The target was the glucose-specific phosphotransferase enzyme IIA component from Tissierellales, or possibly one domain of it, with the sequence: MLNLIKKKNEELYSIANGEVISITRVNDKLFAKKLLGDGVAFLLSDGKIYSPCDAEVVMVAETKHAIGLKTKNGSELLIHLGFDTVNLNGEGFSVFVKAGDKVKRGTKLLEVNLKFMNSKKIDLTTPMILTNGDEYSLNILKSNQKVSLNDIIIKLEKKQ

The starting binder was a nanobody (VHH) of 126 residues: QVQLVESGGGLVQAGDSLRLSCAASGRDFDELNFAWFRQAPGKEREFVAAINVVFGSKYYADSVRGRFTISKDNAKNTVNLRMNSLKSEDTAIYYCAAFSLFDSSSYSDSDFGLYWGQGTQVTVSS

Modelled complex:
């Protein structure tokens, strides 16, 4: 008999073409010490950010540097573009989604103008963190390596 | 600018419960992330718990998970830490901290970029 029982596992794909690194290696103490949650960070090759899963967009920062996603299983993700990027007041970001939107894995969320950011010497390392990690076992499948949009980065299993 | 004042510390016995409170004053309480840290004598300050503004999600250090609960009371502008099943290793000065992802002035402390309270002593005797 085939197992048709719906599993509570979730897969989070890469949000970017580039490199995934451990969250503890980012040059920002709030993220590196996991004060906002556990996760990974991305080094962006082309400045395009895509949804890692099917989700609802629950927040887009007014300064466009951060996006909050919530899945139907209840996992809560924060994607934060670079460090100290709130001070740009949205300059250099193009956002394609808004709060309330439902997105699928691979939906384009945001694009960063790499030339502009490089001219300002902005660190664009981009954390993706699970802000309700107490509810999940988080298994990081890829770290410190090159990734593309079809790579699964994290498996989540809801604790019971 | 945010000012934080901790209260509720004291001397208790192992196994007891205690509730710490952090009164926050200043603008934008509803836009802040909050955390509790602690520092035992001769040790580095360590993370205890956090509550973030984006989702209201709570995060705990492994050493306190299942025993401590962080919460916000927006009506009173306070952040609380309920500490159950206290152990002697929980003895420390407990600090409330705050920061905003939307305001760069919250990066005034070079170690963590946080606004800090003055701390409240918790002593757990066995």
């Amino acid at each position: 008999m085939l197992n048709l029982i719906k599993k509570k596992n979730e897969e989070l794909y890469s949000i970017a073409n580039g490199e995934v690194i451990s969250i503890t290696r980012v040059n920002d103490k709030l993220f590196a010490k996991k004060l906002l949650g556990d996760g990974v960070a991305f080094l962006l090759s082309d400045g395009k950010i895509y949804s890692p899963c099917d989700a609802e967009v629950v927040m887009v920062a007014e300064t466009k540097h951060a996006i909050g996603l919530k899945t139907k299983n209840g996992s809560e993700l924060l994607i934060h573009l670079g460090f100290d990027t709130v001070n740009l007041n949205g300059e250099g970001f193009s956002v394609f989604v808004k709060a309330g939107d439902k997105v699928k894995r691979g939906t384009k969320l945001l694009e960063v103008n790499l030339k502009f950011m490089n001219s300002k010497k902005i660190d664009l390392t981009t954390p993706m963190i699970l802000t309700n990690g107490d509810e999940y076992s988080l298994n990081i499948l890829k770290s410190n390596q090159k990734v593309s949009l079809n790579d699964i980065i994290i498996k989540l299993e809801k604790k019971q | 600018q945010v000012q934080l004042v901790e209260s509720g510390g004291g001397l208790v016995q192992a196994g007891d419960s205690l509730r710490l409170s952090c009164a926050a004053s200043g603008r934008d309480f509803d836009e802040l992330n909050f955390a509790w840290f602690r520092q035992a004598p001769g040790k580095e300050r360590e993370f205890v718990a956090a509550i973030n503004v984006v989702f209201g999600s709570k995060y705990y250090a492994d050493s306190v998970r299942g025993r401590f609960t962080i919460s916000k009371d927006n009506a009173k502008n306070t952040v609380n830490l309920r500490m159950n099943s206290l152990k002697s290793e929980d003895t420390a000065i407990y600090y409330c901290a705050a920061f905003s992802l939307f305001d760069s002035s919250s990066y005034s402390d070079s170690d963590f970029g946080l606004y800090w309270g003055q701390g409240t002593q918790v002593t757990v005797s066995s």

Residues are numbered sequentially along each chain, not by an antibody scheme. The site included a hydrophobic stretch of the target (L30, L35 and L36), met by the binder's framework and CDR3, and a strand surface around target V58, G68 and E76, met by CDR2. All structures and binding outcomes here were computed, and none was measured experimentally. Each variant was built on and compared with the best design so far, called the baseline.

## Variant 1: N33R and D111G

N33 in CDR1 had no steady target contact, and D111 in CDR3 only grazed target K29. The variant was a poorer predicted binder and was dropped. It could not be placed reliably on the target. Both changes made the binder more positive, perhaps a poor match for the lysines around the site.

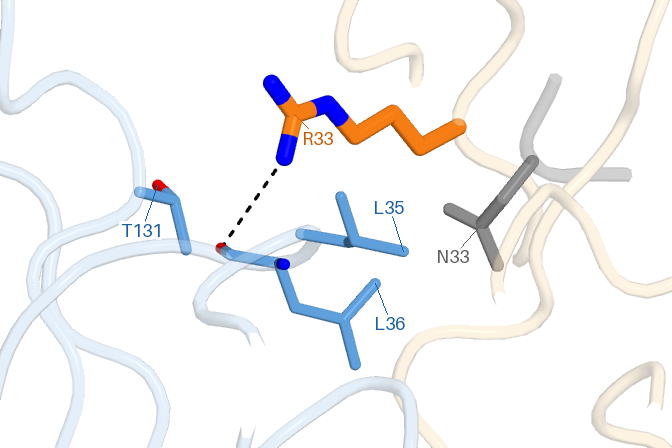
N33R beside target L35, L36 and T131, with the old side chain gray, the new one orange and target residues blue. The close-ups each come from a single predicted structure, whose polar contacts are dashed; the text follows the consensus of the predictions, so the two can differ.

## Variant 2: E31K and D103E

E31 in CDR1 made no lasting contact, while D103 in CDR3 brushed target V86. Predicted affinity rose, and this became the baseline. Neither new residue gained a contact, and binder F112 lost its packing on target K33, so the contacts did not explain the gain.

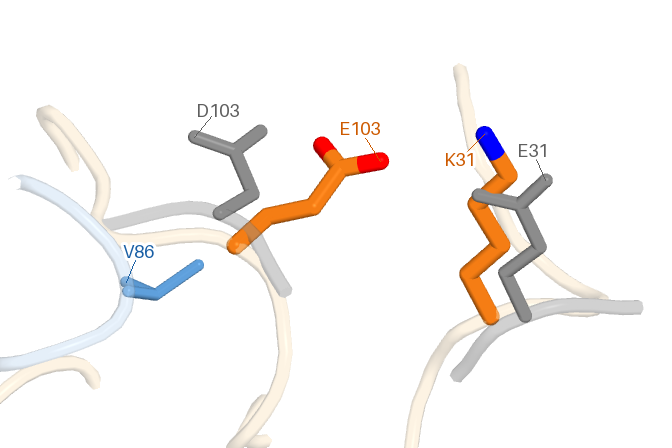
D103E and E31K, with target V86.

## Variant 3: F99I

F99 in CDR3 packed against target L30 and L36. Isoleucine was predicted to impair binding and was not kept. No dependable pose emerged, perhaps because the shorter, branched side chain could not span both leucines as the ring had.

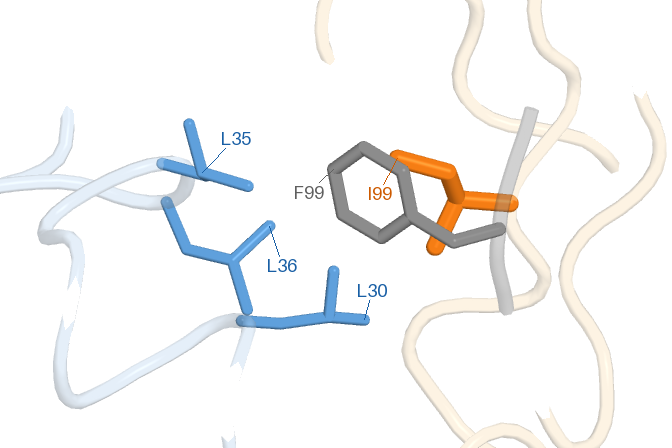
F99I with target L30, L35 and L36.

## Variant 4: L114M

L114 in CDR3 rested on target L30. Predicted affinity was essentially unchanged, and the baseline stood. Methionine kept the contact, suggesting that either aliphatic side chain could serve.

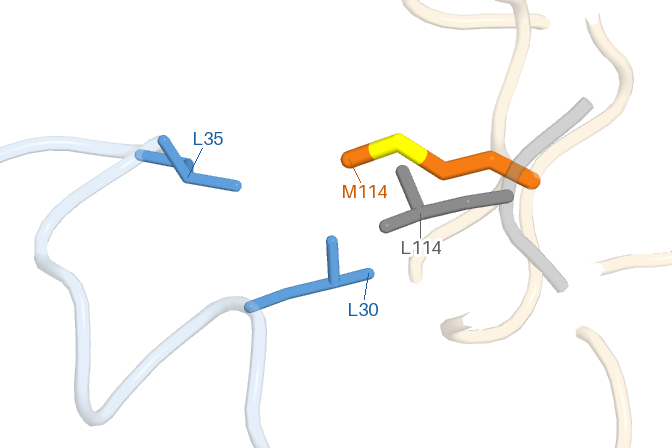
L114M with target L30 and L35.

## Variant 5: K58A, F102L and S104P

K58 in CDR2 lightly touched target T131 and D134. In CDR3, F102 packed on target M59, A61 and H65, and S104 hydrogen-bonded to target N87. The variant was a better predicted binder, and all three changes were carried forward.

A58 kept the light contacts, L102 only skimmed the target, and P104 packed on target V86 in place of the hydrogen bond. Elsewhere, F112 regained target K33, while S57 lost a hydrogen bond to target T131 and its packing on N132. Proline may have stiffened the loop while adding a nonpolar contact, but its contribution was not isolated.

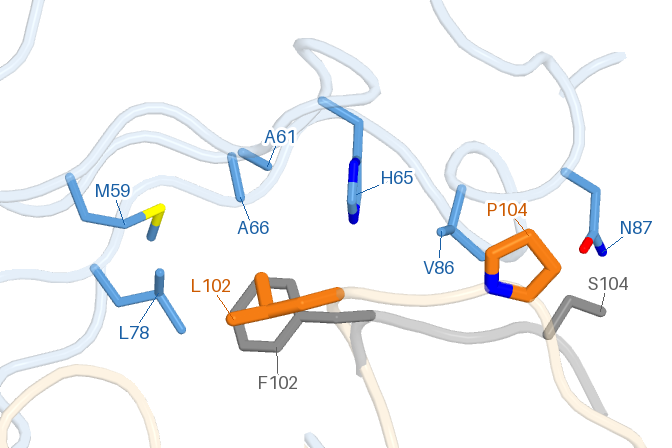
F102L and S104P near target M59, A61, H65, V86 and N87.

## Variant 6: F55W

F55 in CDR2 lay against target V58, G68, L69, E76, L77 and T131. Predicted affinity fell sharply, and the change was discarded. The model found no convincing pose. Target G68, lacking a side chain, probably left a hollow that fitted a phenyl ring but not the larger indole.

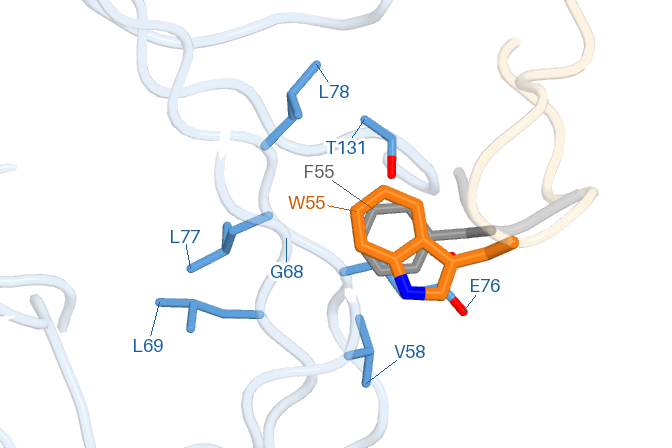
F55W amid target V58, G68, L69, E76, L77 and T131.

## Variant 7: S57M

S57 in CDR2 hydrogen-bonded to target E76 and the backbone of T131. The variant was far inferior by the score and was set aside. Its placement was uncertain. Methionine removed the hydroxyl and added bulk, either of which could have disrupted this polar spot.

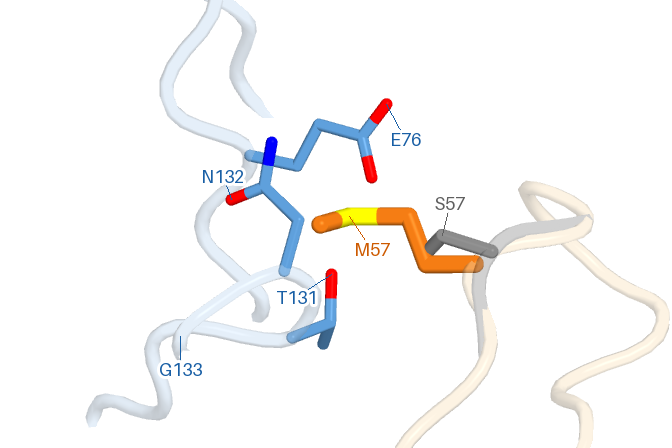
S57M, laid onto the earlier design's pose, with target E76, T131 and N132.

## Variant 8: V53S and L114M

V53 in CDR2 had no stable contact, and L114 packed on target L30. Predicted binding held about level, so neither change was adopted. S53 stayed out of contact and M114 again met L30. Binder F112 added packing on target K29 and L35, without evident benefit.

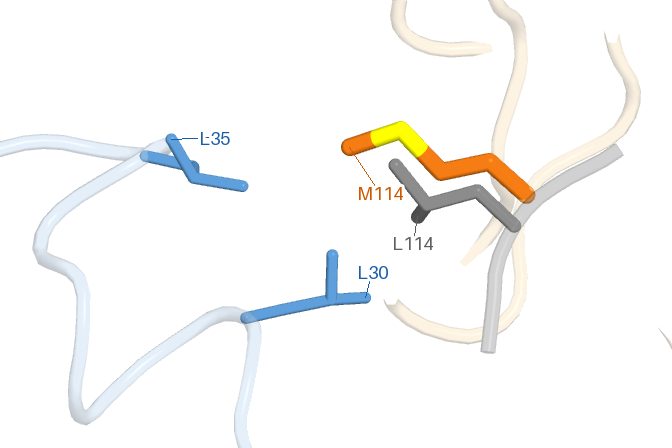
L114M beside target L30 and L35.

## Variant 9: L101H and E103I

L101 in CDR3 packed on target L36, L78 and H80, with a backbone hydrogen bond to H65. E103 grazed target V86. The variant scored about the same, and the baseline was retained.

H101 preserved the leucine's contacts, and I103 still only brushed V86. Binder N33 gained packing on target L36, while Y59 lost it on target G37 and P104 on V86. Histidine apparently fitted, although opposing effects of the two changes could have cancelled.

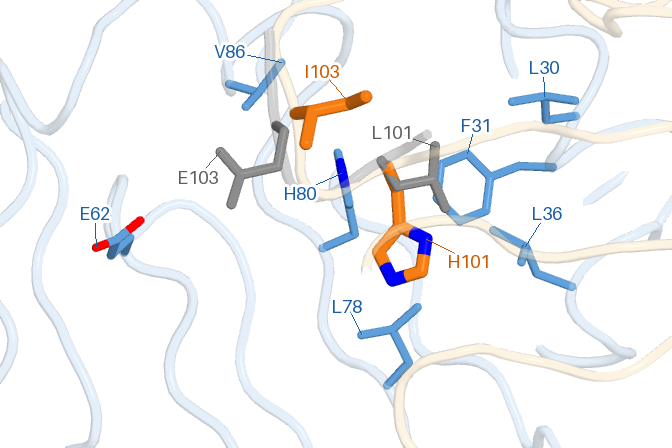
L101H and E103I with target L36, L78, H80 and V86.

## Variant 10: Y107S and L114F

Y107 in CDR3 had no steady contact in the baseline, and L114 lay on target L30. Predicted affinity increased, making this the new baseline. S107 remained out of contact, whereas F114 packed on target L35 instead of L30. Binder Y59 also gained target L36, and F112 gained K29. The ring may have filled the hydrophobic patch better than leucine or methionine, though the loss of the tyrosine could also have mattered.

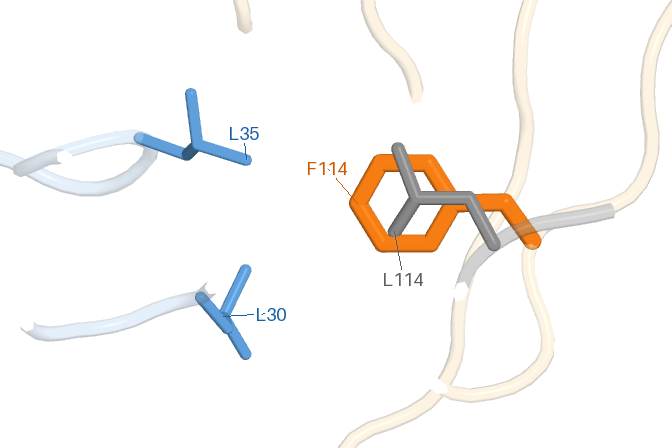
L114F with target L30 and L35.

## Variant 11: N33D and N52D

N33 lightly touched target L36, as did N52 in CDR2, which also grazed target T131. This was a much poorer predicted binder and was rejected. D33 still brushed L36, D52 kept only T131, and binder Y59 lost its packing on L36. Since the shapes hardly changed, the likely cost was placing negative charge beside a nonpolar surface.

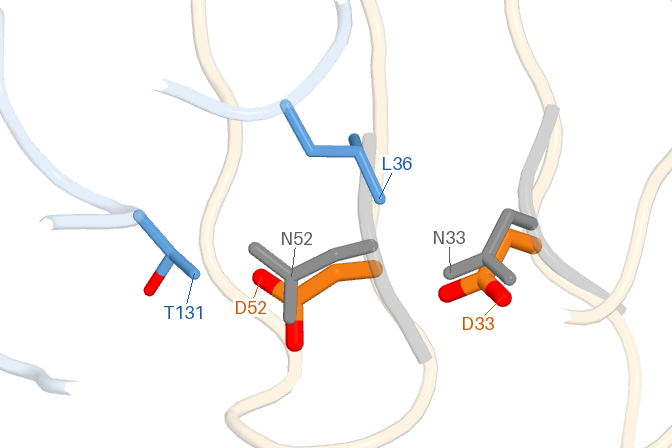
N52D and N33D with target L36 and T131.

## Variant 12: S57F and A58V

S57 bonded to target E76 and the T131 backbone, while A58 skimmed target T131 and D134. Predicted affinity decreased steeply, leaving the baseline in place. No reliable complex was obtained. As with methionine, bulk and a missing hydroxyl at position 57 were plausible causes, though valine may have contributed.

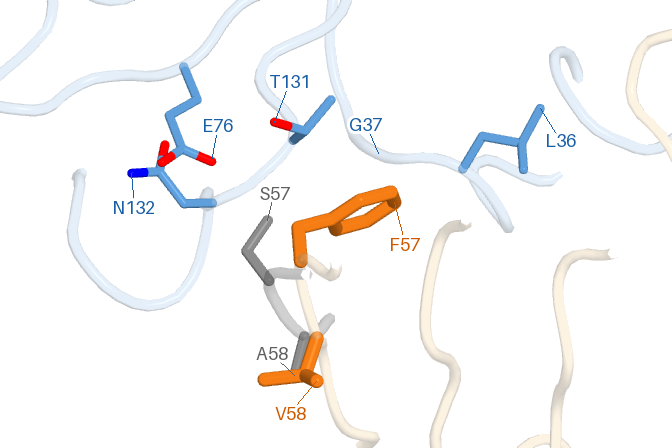
S57F and A58V near target E76, T131 and N132.

## Variant 13: F55Y, F99N and L101A

F55 occupied the hollow over target G68, F99 packed on target L30 and L36, and L101 now packed on target F31 and L36. The changes were predicted to impair binding severely and were not retained. The pose was unresolved. Together they added a hydroxyl to a closely fitted ring and stripped nonpolar surface from CDR3, and the effects could not be separated.

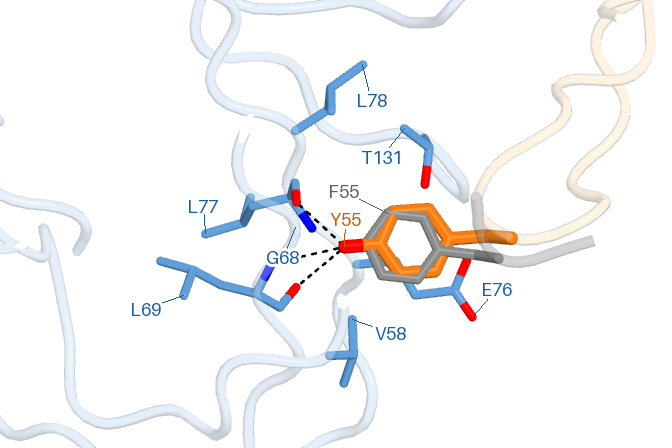
F55Y with target V58, G68, E76 and T131.

## Variant 14: S57Y and L101F

S57 held its hydrogen bonds to target E76 and T131, and L101 lay against target F31 and L36. By the score the variant was greatly inferior, and it went no further. It had no trustworthy pose. Tyrosine's hydroxyl probably sat too far out to replace serine's, consistent with the other large residues at 57, although F101 could also have crowded the interface.

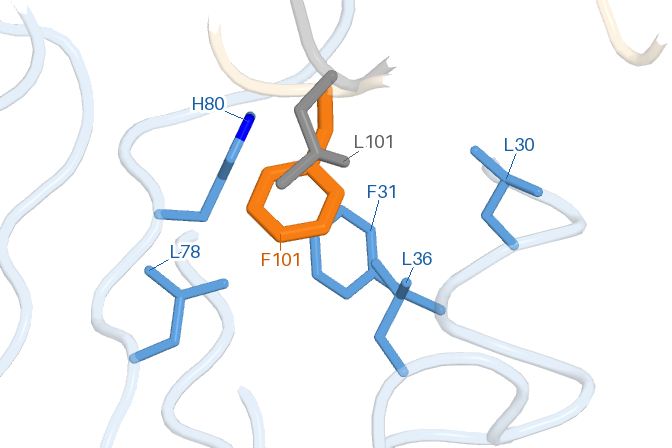
L101F with target L30, F31, L36, L78 and H80.

## Variant 15: E103I

E103 made only glancing contact with target V86. Isoleucine was predicted to improve binding and joined the baseline. Its contact was equally light, so new packing did not explain the gain. Removing a charge beside the valine may have helped, which would suggest that L101H had masked a benefit in variant 9.

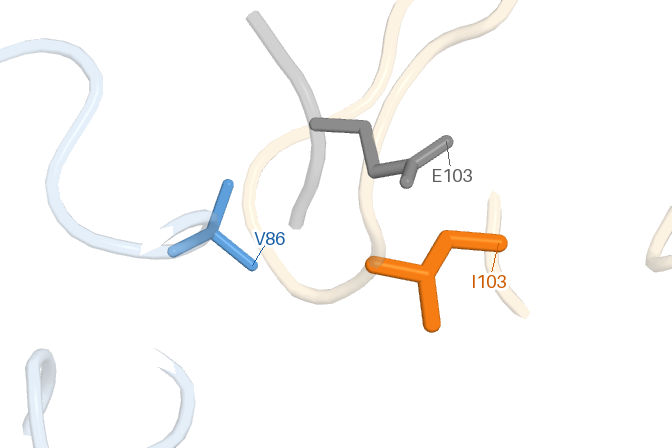
E103I with target V86, the old binder laid onto the new pose.

## Variant 16: Y59L

Y59 in CDR2 packed on target L36 and G37. Predicted affinity rose, and the change was kept. L59 retained L36 but gave up G37. A smaller, wholly nonpolar side chain may have sat more comfortably against the target leucine.

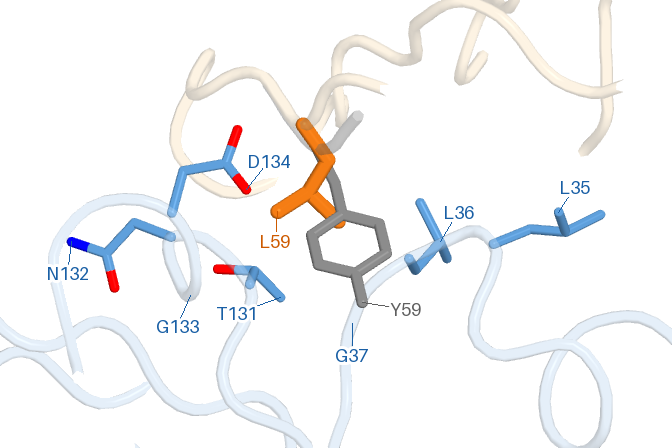
Y59L near target L35, L36 and G37.

## Variant 17: N52I and F99I

N52 grazed target L36 and T131, and F99 packed on target L30 and L36. The variant was a far poorer predicted binder and was not adopted.

I52 packed on L36 and T131, but I99 reached only L30. Binder F112 lost target K29 and F114 lost L35. New contacts, from S57 to the target T131 backbone and N132 and from the S105 backbone to target N87, evidently did not compensate. F99I had been unfavorable alone, making it a likely contributor, although I52 may have added to the loss.

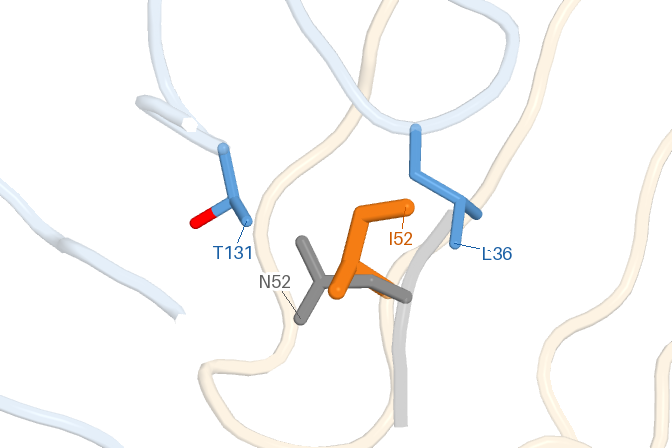
N52I with target L36 and T131.

## The final design

Variant 16 was the best overall, a far better predicted binder than the start, with a confidently modelled interface. Relative to the start it carried E31K, K58A, Y59L, F102L, D103I, S104P, Y107S and L114F, giving the sequence: QVQLVESGGGLVQAGDSLRLSCAASGRDFDKLNFAWFRQAPGKEREFVAAINVVFGSALYADSVRGRFTISKDNAKNTVNLRMNSLKSEDTAIYYCAAFSLLIPSSSSDSDFGFYWGQGTQVTVSS

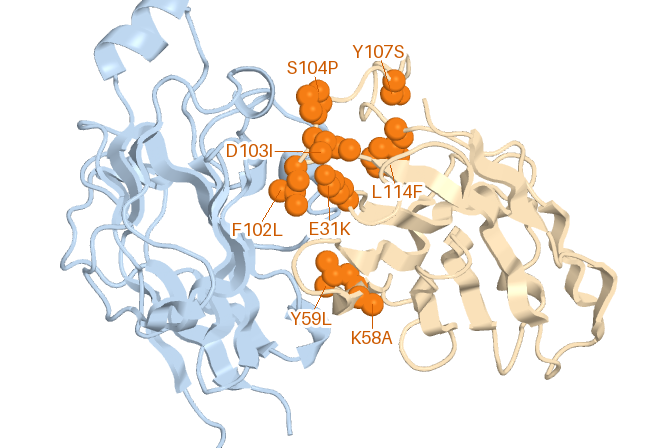
The final complex, with the target pale blue, the binder pale orange and side chains that differ from the start as orange spheres.

The predictions favored hydrophobic cover for target L30, F31, L35 and L36, supplied by binder F37, F47, L59, F99, L101, F112 and F114. Phenylalanine was preferred at 99, and at 55 over target G68. Position 57 suited a small hydrogen-bonding residue, serine, facing target E76. Nonpolar I103 and P104 were accommodated near target V86, and V54 and L102 against target M59. Salt bridges from binder R65 to target D134 and binder D111 to target K29 completed the modelled interface, though neither was tested alone.

The predictions argued against a larger ring at 55, bulky residues at 57, smaller side chains at 99, and paired aspartates at 33 and 52 beside target L36.